Reshaping a nanobody against a putative Cellvibrionales lipoprotein

The target is a putative lipoprotein from Cellvibrionales, possibly a single domain of it: MRKHRAITMLLAAISWSCSSQLHADCLAPDAVLKLDATYEEALRIGDVKLLDSLLAPEYSWVHNLASLTEDKTGLLARLQKPGEIPKARRSHDIRSHRLGDTVVLQGLSSVEKWNPDGKTYRTSRYQFMRTYVRVGETCQLLGVQTMKVWSSDGQ

The starting design is a nanobody of 121 residues: QVQLVESGGGSVQAGGSLRLSCAASGYTSSIYTVAWFRQAPGKGDERVAVILRRDGSTNYADSVKGRFTISQDNAKNTVYLQMNSLKPEDTALYYCASDDDDYDTGWYDNWGQGTQVTVSS

The two are predicted to dock like this:
Amino acid sequence: MRKHRAITMLLAAISWSCSSQLHADCLAPDAVLKLDATYEEALRIGDVKLLDSLLAPEYSWVHNLASLTEDKTGLLARLQKPGEIPKARRSHDIRSHRLGDTVVLQGLSSVEKWNPDGKTYRTSRYQFMRTYVRVGETCQLLGVQTMKVWSSDGQ
Amino acid sequence: QVQLVESGGGSVQAGGSLRLSCAASGYTSSIYTVAWFRQAPGKGDERVAVILRRDGSTNYADSVKGRFTISQDNAKNTVYLQMNSLKPEDTALYYCASDDDDYDTGWYDNWGQGTQVTVSS
């Protein structure tokens, strides 16, 4: 009787371990939101090394105007040119839609850019859709579409 | 797309003046800011002047303040850089860049190819 209970407790421990590993899904709700926040900050500071690892090879960003489509190579090259780091980038009001190994995040991105005085700033807000795909044990950003929906200067 | 083309570069003696132009074409109504950058031999890029289209507010690098003036003619979609009291250290490739909100990354979305300014002593 003691040996059978010890075997049963070991099988239960193994079962719990497998269940815990199944919860380490990079598309799980909290995980994908953290990944998206990492993407926003990498864009803000121009972290091309981090973006290179996060973006899918076929990554595409359709900007506010349809003629402004940007691929991974284009984005990484643009972020290496001279510029000013935006004061802030923040995704908010996010809804998540999942099908299998795909999550579409839909929300708002608020971007604060410094004015010439270096003391005041302007805000532009974009509605976005961002498509994350699980590939093996990692998740990659495949597609982004944004549309400007508001700005602090009325444009 | 926005295209930027610089003009007005050349050679002048120290103390001279030049006016550079940055002509914008394409979808220009979304441009918020235009900046002038320069790249001198052996140096990194320096933003020398910036103008906000909305209200004409400006900022200058300390190295050019009081000597350079940025201005705009929105009817012509053109931004100017008036360079007075030029010094040999102003010798550089000058190029303009623009920011519009149609891209939502970085400060600048479009760059011109530049115009050379050479100031001899």

All structures and outcomes described here come from computation, and none from experiment. Residues are numbered sequentially along each chain, without an antibody numbering scheme.

The nanobody makes much of its contact through CDR3. Its D99 and D101 pair with the target's basic patch of K113, R122 and K148, while D102 and Y103 lie along the target loop from H63 to L68. Binder D104 and T105 rest on target W61, and D109 pairs with target R78. CDR2 reaches target P116 and D153, CDR1 touches target L65 and R122, and the framework meets the target stretch from K81 to E84. Each variant is built on, and compared with, the working design, meaning the best one so far.

1. R54K, in CDR2, ranks better and becomes the working design. Arginine lies against target D153 and forms a salt bridge with it; lysine keeps the charge and the contact but lacks the bridge in this model. Elsewhere, binder L52 gains contact with target N115, and Y103 a backbone hydrogen bond to target H63. The benefit may come from these neighbouring adjustments.

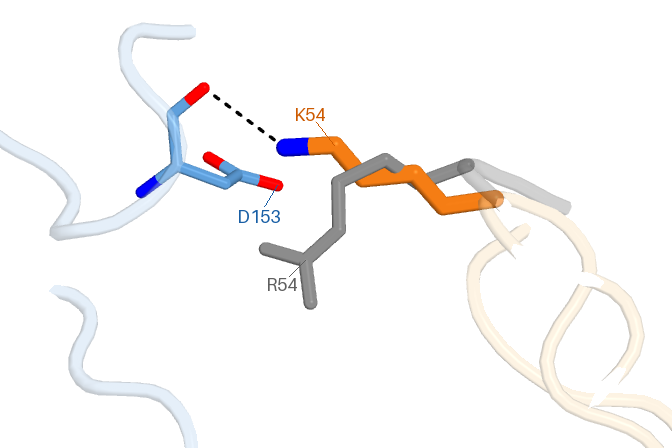
R54K beside target D153, with the old side chain in gray, the new one in orange and target residues in blue. Each close-up shows one of several predicted models, with close polar atoms joined by dashes; the text follows the consensus of the predictions, so the two can differ.

2. With D104S and G106R, both in CDR3, the variant ranks worse. Serine keeps the backbone hydrogen bond to target R89 and the contact with Y126, but gives up target W61 and T146. Arginine replaces a glycine that only grazes the target and reaches target L79, while binder W107 loses target R44, G46 and L79. The new bulk may displace the tryptophan, though the two substitutions cannot be separated here.

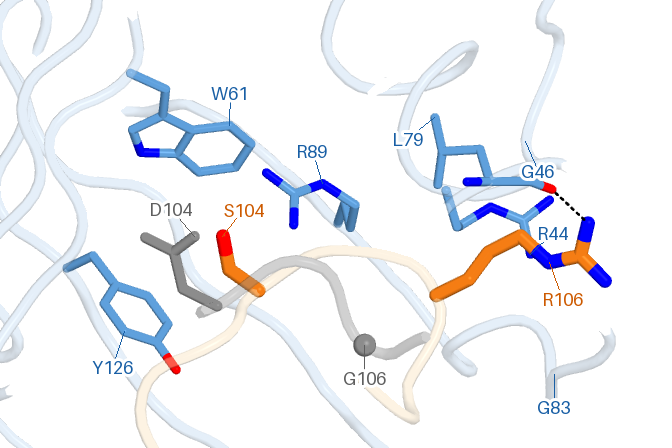
D104S and G106R among target R44, G46, W61, L79, R89 and Y126.

3. Pairing I51Y in CDR2 with Y103F in CDR3 gives a variant that ranks worse. Position 51 has almost no target contact with either side chain. Phenylalanine at 103 stays on target H63 and L68 but loses E70, R78 and the backbone hydrogen bond to H63. Tyrosine's hydroxyl may suit these polar surroundings, although I51Y could also be responsible.

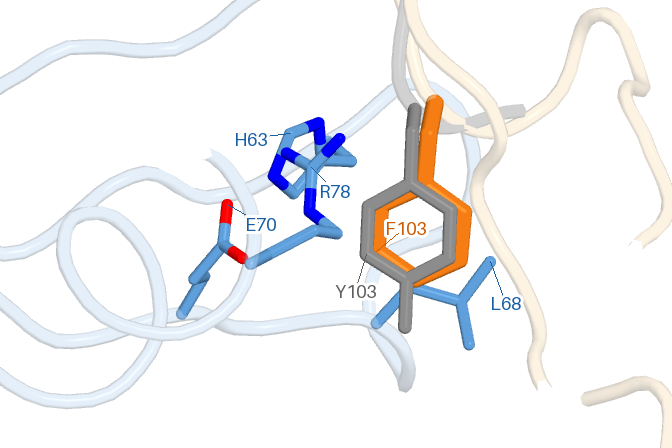
Y103F with target H63, L68, E70 and R78.

4. D102H and Y108P, both in CDR3, together rank far worse. Histidine adds a backbone hydrogen bond to target H63 and contact with L68, where aspartate only brushes the target in this comparison. Proline touches target G83 just as tyrosine does. These contacts do not explain the drop; proline's rigid backbone or histidine's larger ring might strain the loop.

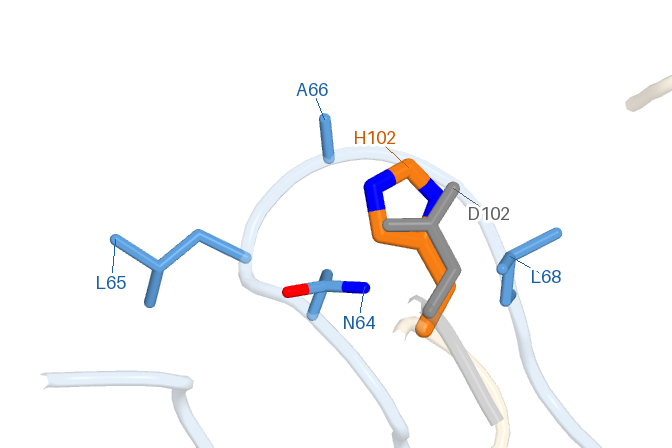
D102H beside target N64, L65, A66 and L68.

5. L52R in CDR2, combined with D104S, ranks better, and both substitutions join the working design. Arginine preserves leucine's contacts with target N115 and P116 and adds a salt bridge to D153, as a long side chain with a charged tip can. Serine again gives up target W61 and T146 while holding R89 and Y126. The new charge pair is a plausible source of the gain, but neither substitution is tested alone.

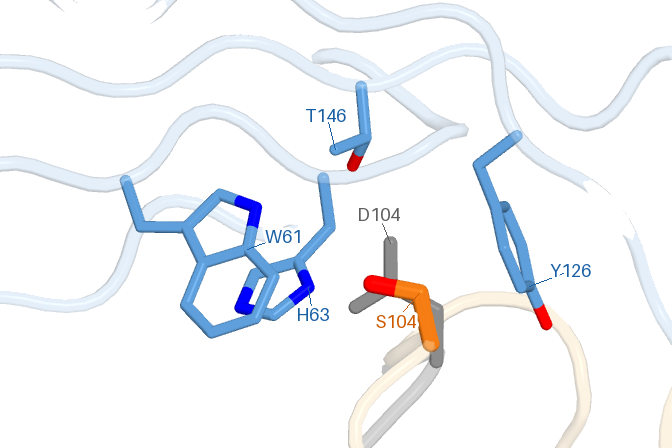
D104S with target W61, H63, Y126 and T146.

6. The CDR2 pair R52K and N59R ranks about the same, so the working design is unchanged. Lysine retains the salt bridge to target D153 and adds a hydrogen bond to N115. Arginine at 59 keeps asparagine's hold on target P116 and also bonds to the D117 backbone. Extra hydrogen bonds need not help, perhaps because water already satisfies such groups.

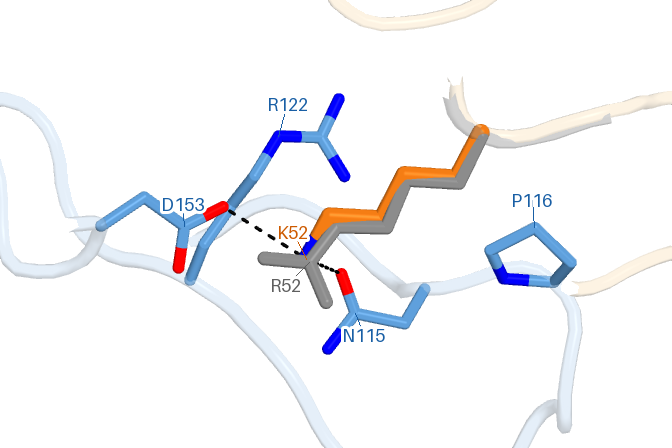
R52K near target N115, P116, R122 and D153.

7. A variant carrying D101E and G106R in CDR3 ranks far worse. Glutamate trades aspartate's salt bridges with target K113 and K148 for one with R122, and loses the side-chain hydrogen bond to target Y126. Arginine pairs with target E84 and contacts P86, K113 and W114, but binder T105 and W107 lose hydrogen bonds to target R89 and L43, respectively. The new contacts apparently fail to repay the disturbed ones.

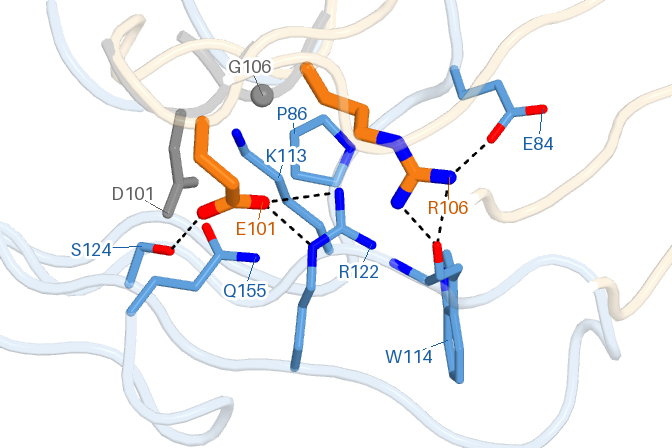
D101E and G106R among target E84, P86, K113, W114, R122 and S124.

8. Y103L with G106R also ranks far worse. Leucine maintains tyrosine's contacts with target H63 and L68 and adds A66, while arginine finds no firm partner. Binder W107 loses target R44 and P86, and D101 loses a hydrogen bond to target Y126. Although D102 gains a salt bridge to target K148, the loop as a whole seems less well seated.

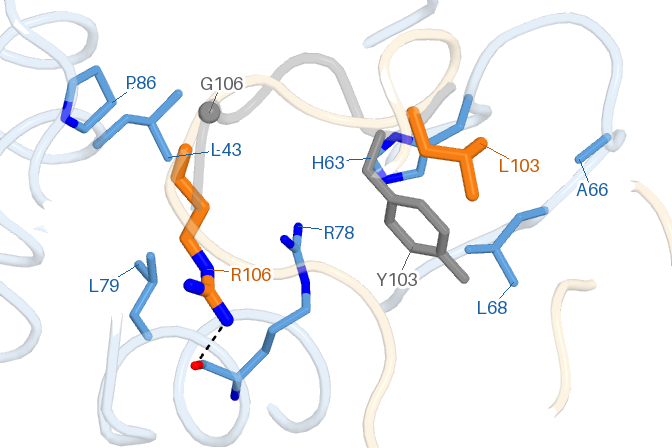
Y103L and G106R with target L43, H63, A66, L68, L79 and P86.

9. Combining S29P in CDR1 with G106R ranks far worse. Neither serine nor proline at 29 has a lasting target contact. Arginine lies against target L79 and P86, while binder D101, T105 and W107 lose hydrogen bonds to target Y126, R89 and L43, respectively. This recurring disturbance casts suspicion on G106R, though proline could affect CDR1's shape.

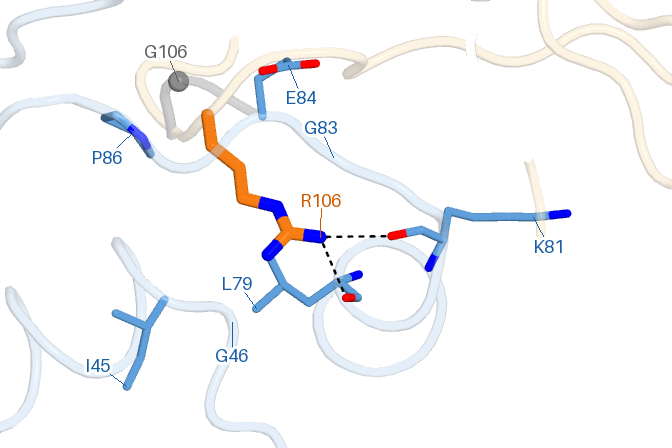
G106R near target I45, G46, L79, E84 and P86.

10. The neighbouring substitutions D101E and D102N rank worse. Asparagine reproduces aspartate's contacts with target N64, L65 and L68. Glutamate holds target K148 and reaches S151, but loses the K113 salt bridge and the side-chain bond to Y126. Since the charge at 101 is unchanged, the extra length is the likelier problem.

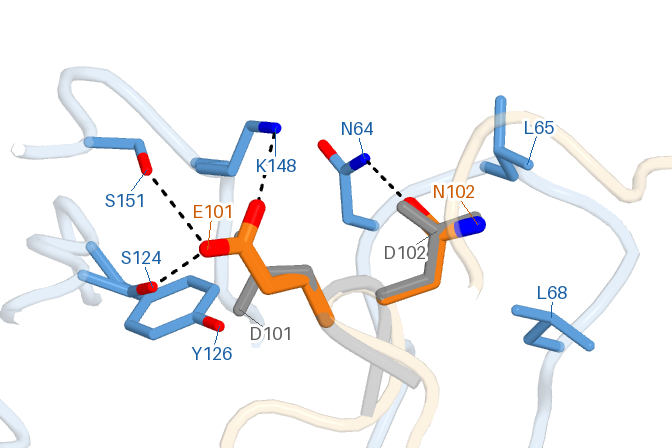
D101E and D102N with target N64, L65, L68, S124, Y126, K148 and S151.

11. When D101E accompanies Y103L, the variant ranks worse. Glutamate pairs with target R122 and K148 and bonds to S151, but gives up K113, S124 and the side-chain bond to Y126. Leucine stays on target H63 and L68, its backbone hydrogen bond switching from H63 to Y126. Either change could carry the cost.

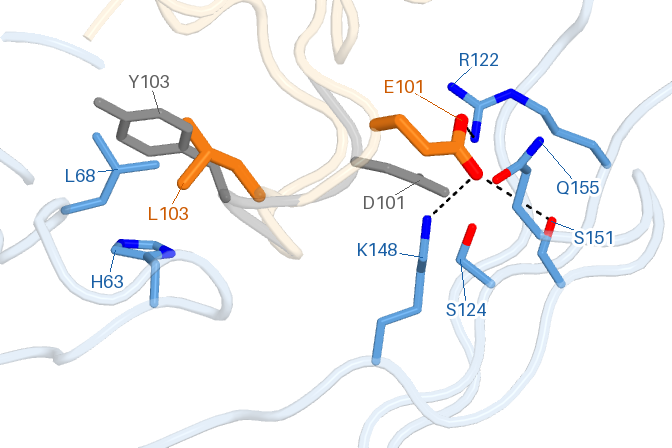
D101E and Y103L among target H63, L68, R122, S124, K148 and S151.

12. Y103L plus S104R ranks far worse. Leucine still touches target H63 and L68, but arginine brings a positive charge close to target K113 and R122 and loses serine's backbone bond to R89. The nanobody shifts on the target, and its D101 loses hydrogen bonds to target S124 and Y126. Charge repulsion probably contributes, alongside any cost of the leucine.

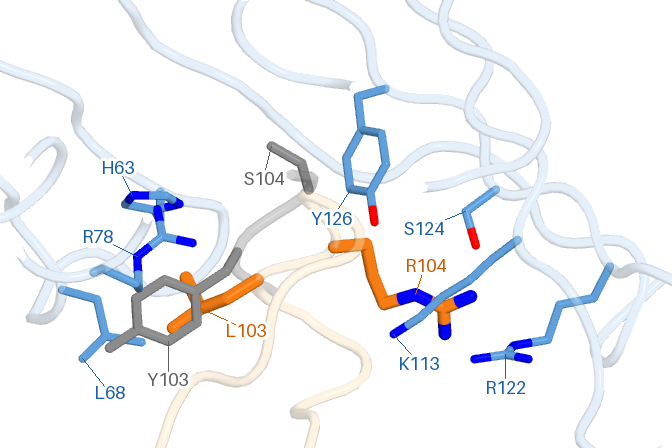
Y103L and S104R with target H63, L68, K113, R122 and Y126.

13. D99Q and D102N, both in CDR3, rank better and are carried into the working design. Glutamine gives up aspartate's salt bridges with target K113 and R122 and makes no stable contact. Asparagine keeps target N64, L65 and L68, losing only a backbone hydrogen bond to N64. The contacts offer no clear reason for the gain. Removing negative charges from a very acidic loop may ease internal repulsion, but neither substitution can claim the credit alone.

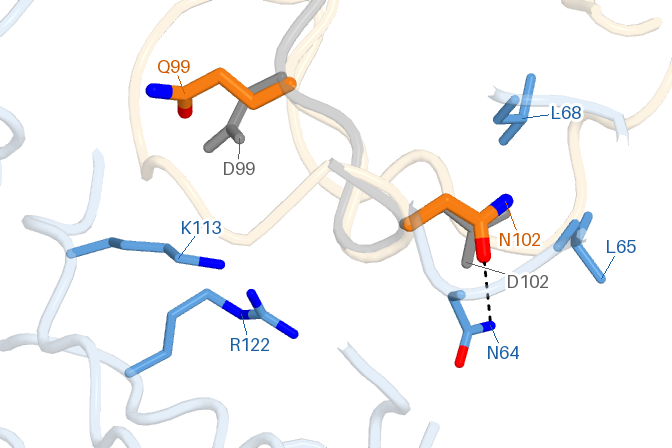
D99Q and D102N with target N64, L65, L68, K113 and R122.

14. Y32F in CDR1, together with D101E, ranks worse. Phenylalanine keeps tyrosine's contact with target R122 and adds K113. Glutamate swaps the salt bridge to target K148 for one to K113 and again lacks the side-chain bond to Y126. Binder R52 also ends up near the like-charged target R122, another possible cost.

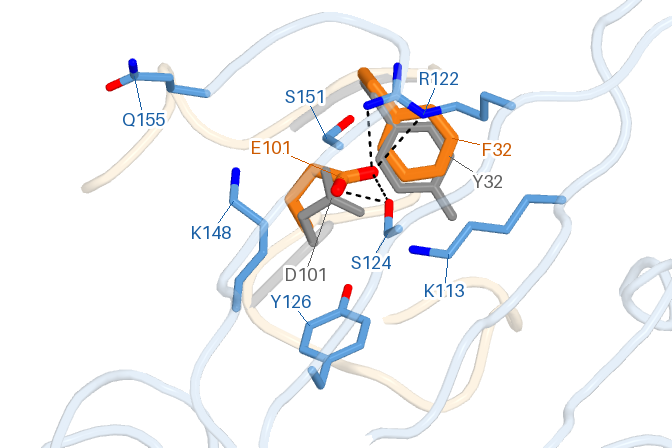
Y32F and D101E near target K113, R122, S124, Y126 and K148.

15. Introducing S30R in CDR1 and S57R in CDR2 produces a variant that ranks far worse. Position 30 stays clear of the target, and arginine at 57, like serine, only skims P116, now along with T120. Binder Q1, Y27 and R52 lose contact with target L68, L65 and N115, respectively. The substituted positions reveal little, though added positive charge may suit this partly basic surface poorly.

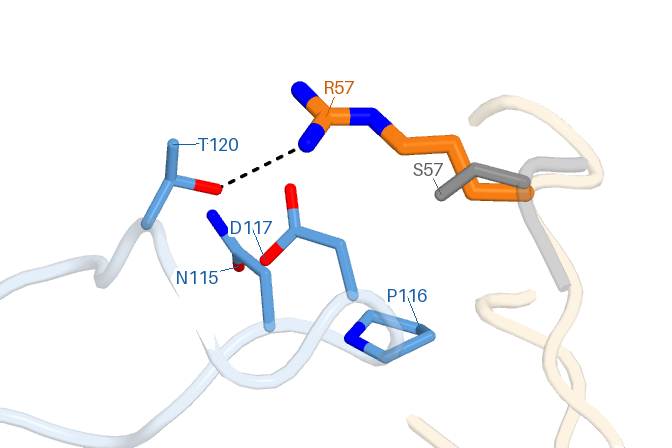
S57R near target N115, P116, D117 and T120.

16. On its own, Y103L ranks far worse. Leucine touches target H63 and L68, as tyrosine does, and even adds a backbone hydrogen bond to Y126. Yet binder Q1, Y27 and R52 again lose target L68, L65 and N115, while other contacts form. The substitution is costly by itself, perhaps because a branched side chain cannot seat the loop as the flat tyrosine ring does.

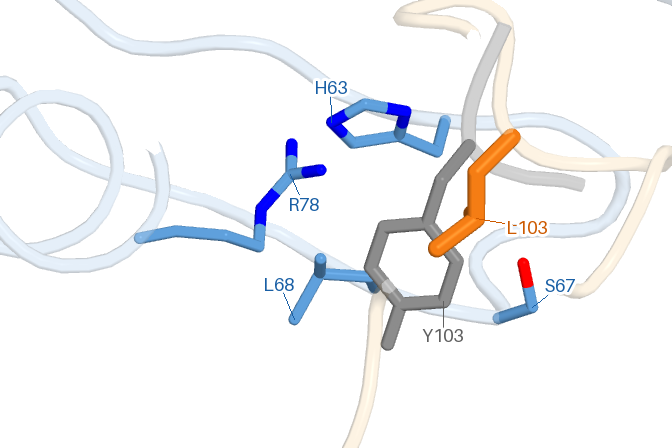
Y103L with target H63, S67, L68 and R78.

17. G106R alone ranks far worse. Where glycine hardly meets the target, arginine forms a salt bridge with E84, contacts P86 and K113, and bonds to the W114 backbone. Binder W107 gains hydrogen bonds too, but R52 loses target N115, K54 loses D153, and D101 loses a bond to Y126. Arginine's partners vary across variants, and none ranks better, suggesting that the loop needs glycine's small size or backbone freedom.

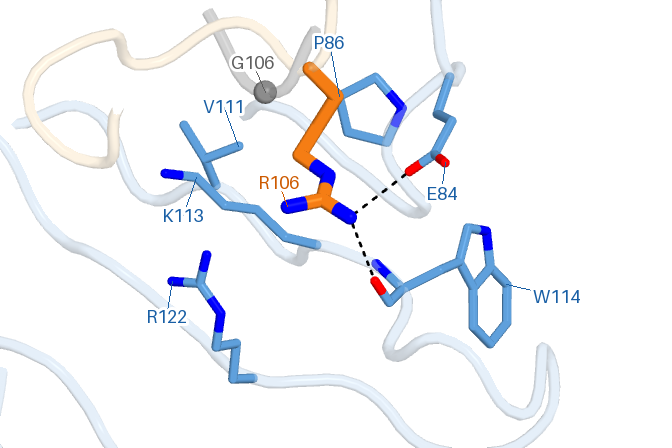
G106R among target E84, P86, V111, K113 and W114.

18. I31T in CDR1, paired with D101E, ranks worse. Neither residue at 31 engages the target. Glutamate gains target K113 but loses K148 and the side-chain hydrogen bond to Y126. That bond is missing from every glutamate variant, which suggests aspartate has the better reach, although D101E is never tested alone.

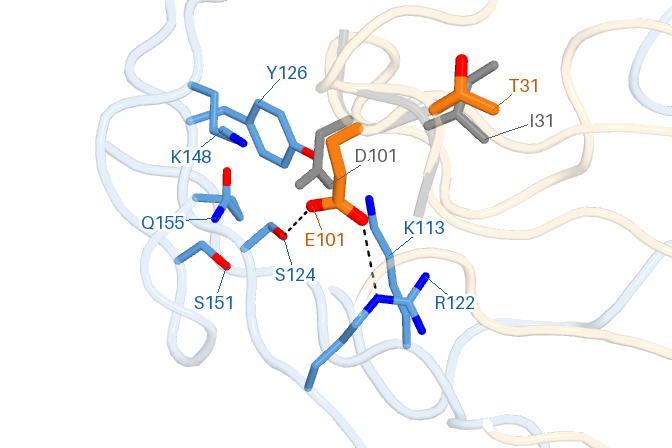
I31T and D101E, with target K113, R122, S124, Y126 and K148 shown.

The best design overall is variant 13, which carries L52R, R54K, D99Q, D102N and D104S. It ranks far better than the start, and its interface is predicted with confidence.

Its sequence is: QVQLVESGGGSVQAGGSLRLSCAASGYTSSIYTVAWFRQAPGKGDERVAVIRRKDGSTNYADSVKGRFTISQDNAKNTVYLQMNSLKPEDTALYYCASQDDNYSTGWYDNWGQGTQVTVSS

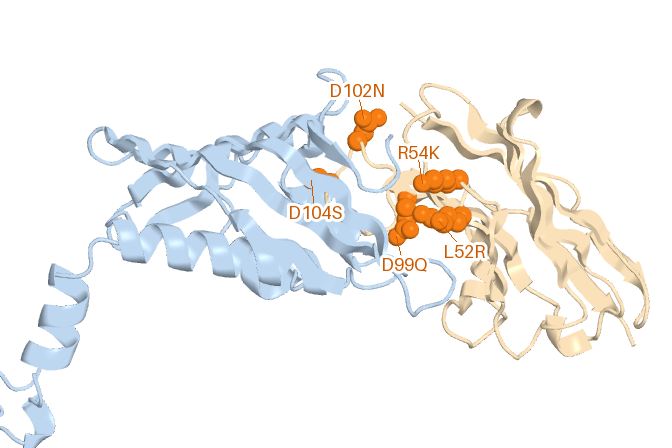
The final complex, with the target in pale blue, the binder in pale orange and side chains that differ from the start as orange spheres.

For this target, the predictions favor an interface centred on CDR3. They favor a short acid at binder 101 to engage target R122, K148, S124 and Y126, tyrosine at 103 against target H63 and L68, and glycine at 106. Next to that glycine, binder W107 nestles between target residues 43 to 46 and the stretch from L79 to P86. It is never substituted, so its importance is inferred from contacts, as is that of the salt bridges from binder D109 to target R78 and binder R47 to target E84.

Around this core, the predictions favor neutral polar side chains at binder 99, 102 and 104, in the combinations tried. In CDR2 they favor positive charge facing target D153, with arginine or lysine at 52 and lysine at 54.

The predictions disfavor leucine at binder 103 and arginine at 106. Evidence from paired substitutions also counts against glutamate at 101, arginine at 104 beside the target's basic patch, arginines at 30 and 57 together, and histidine at 102 with proline at 108. Throughout, preserving the fit of CDR3 appears to matter more for predicted binding than adding contacts.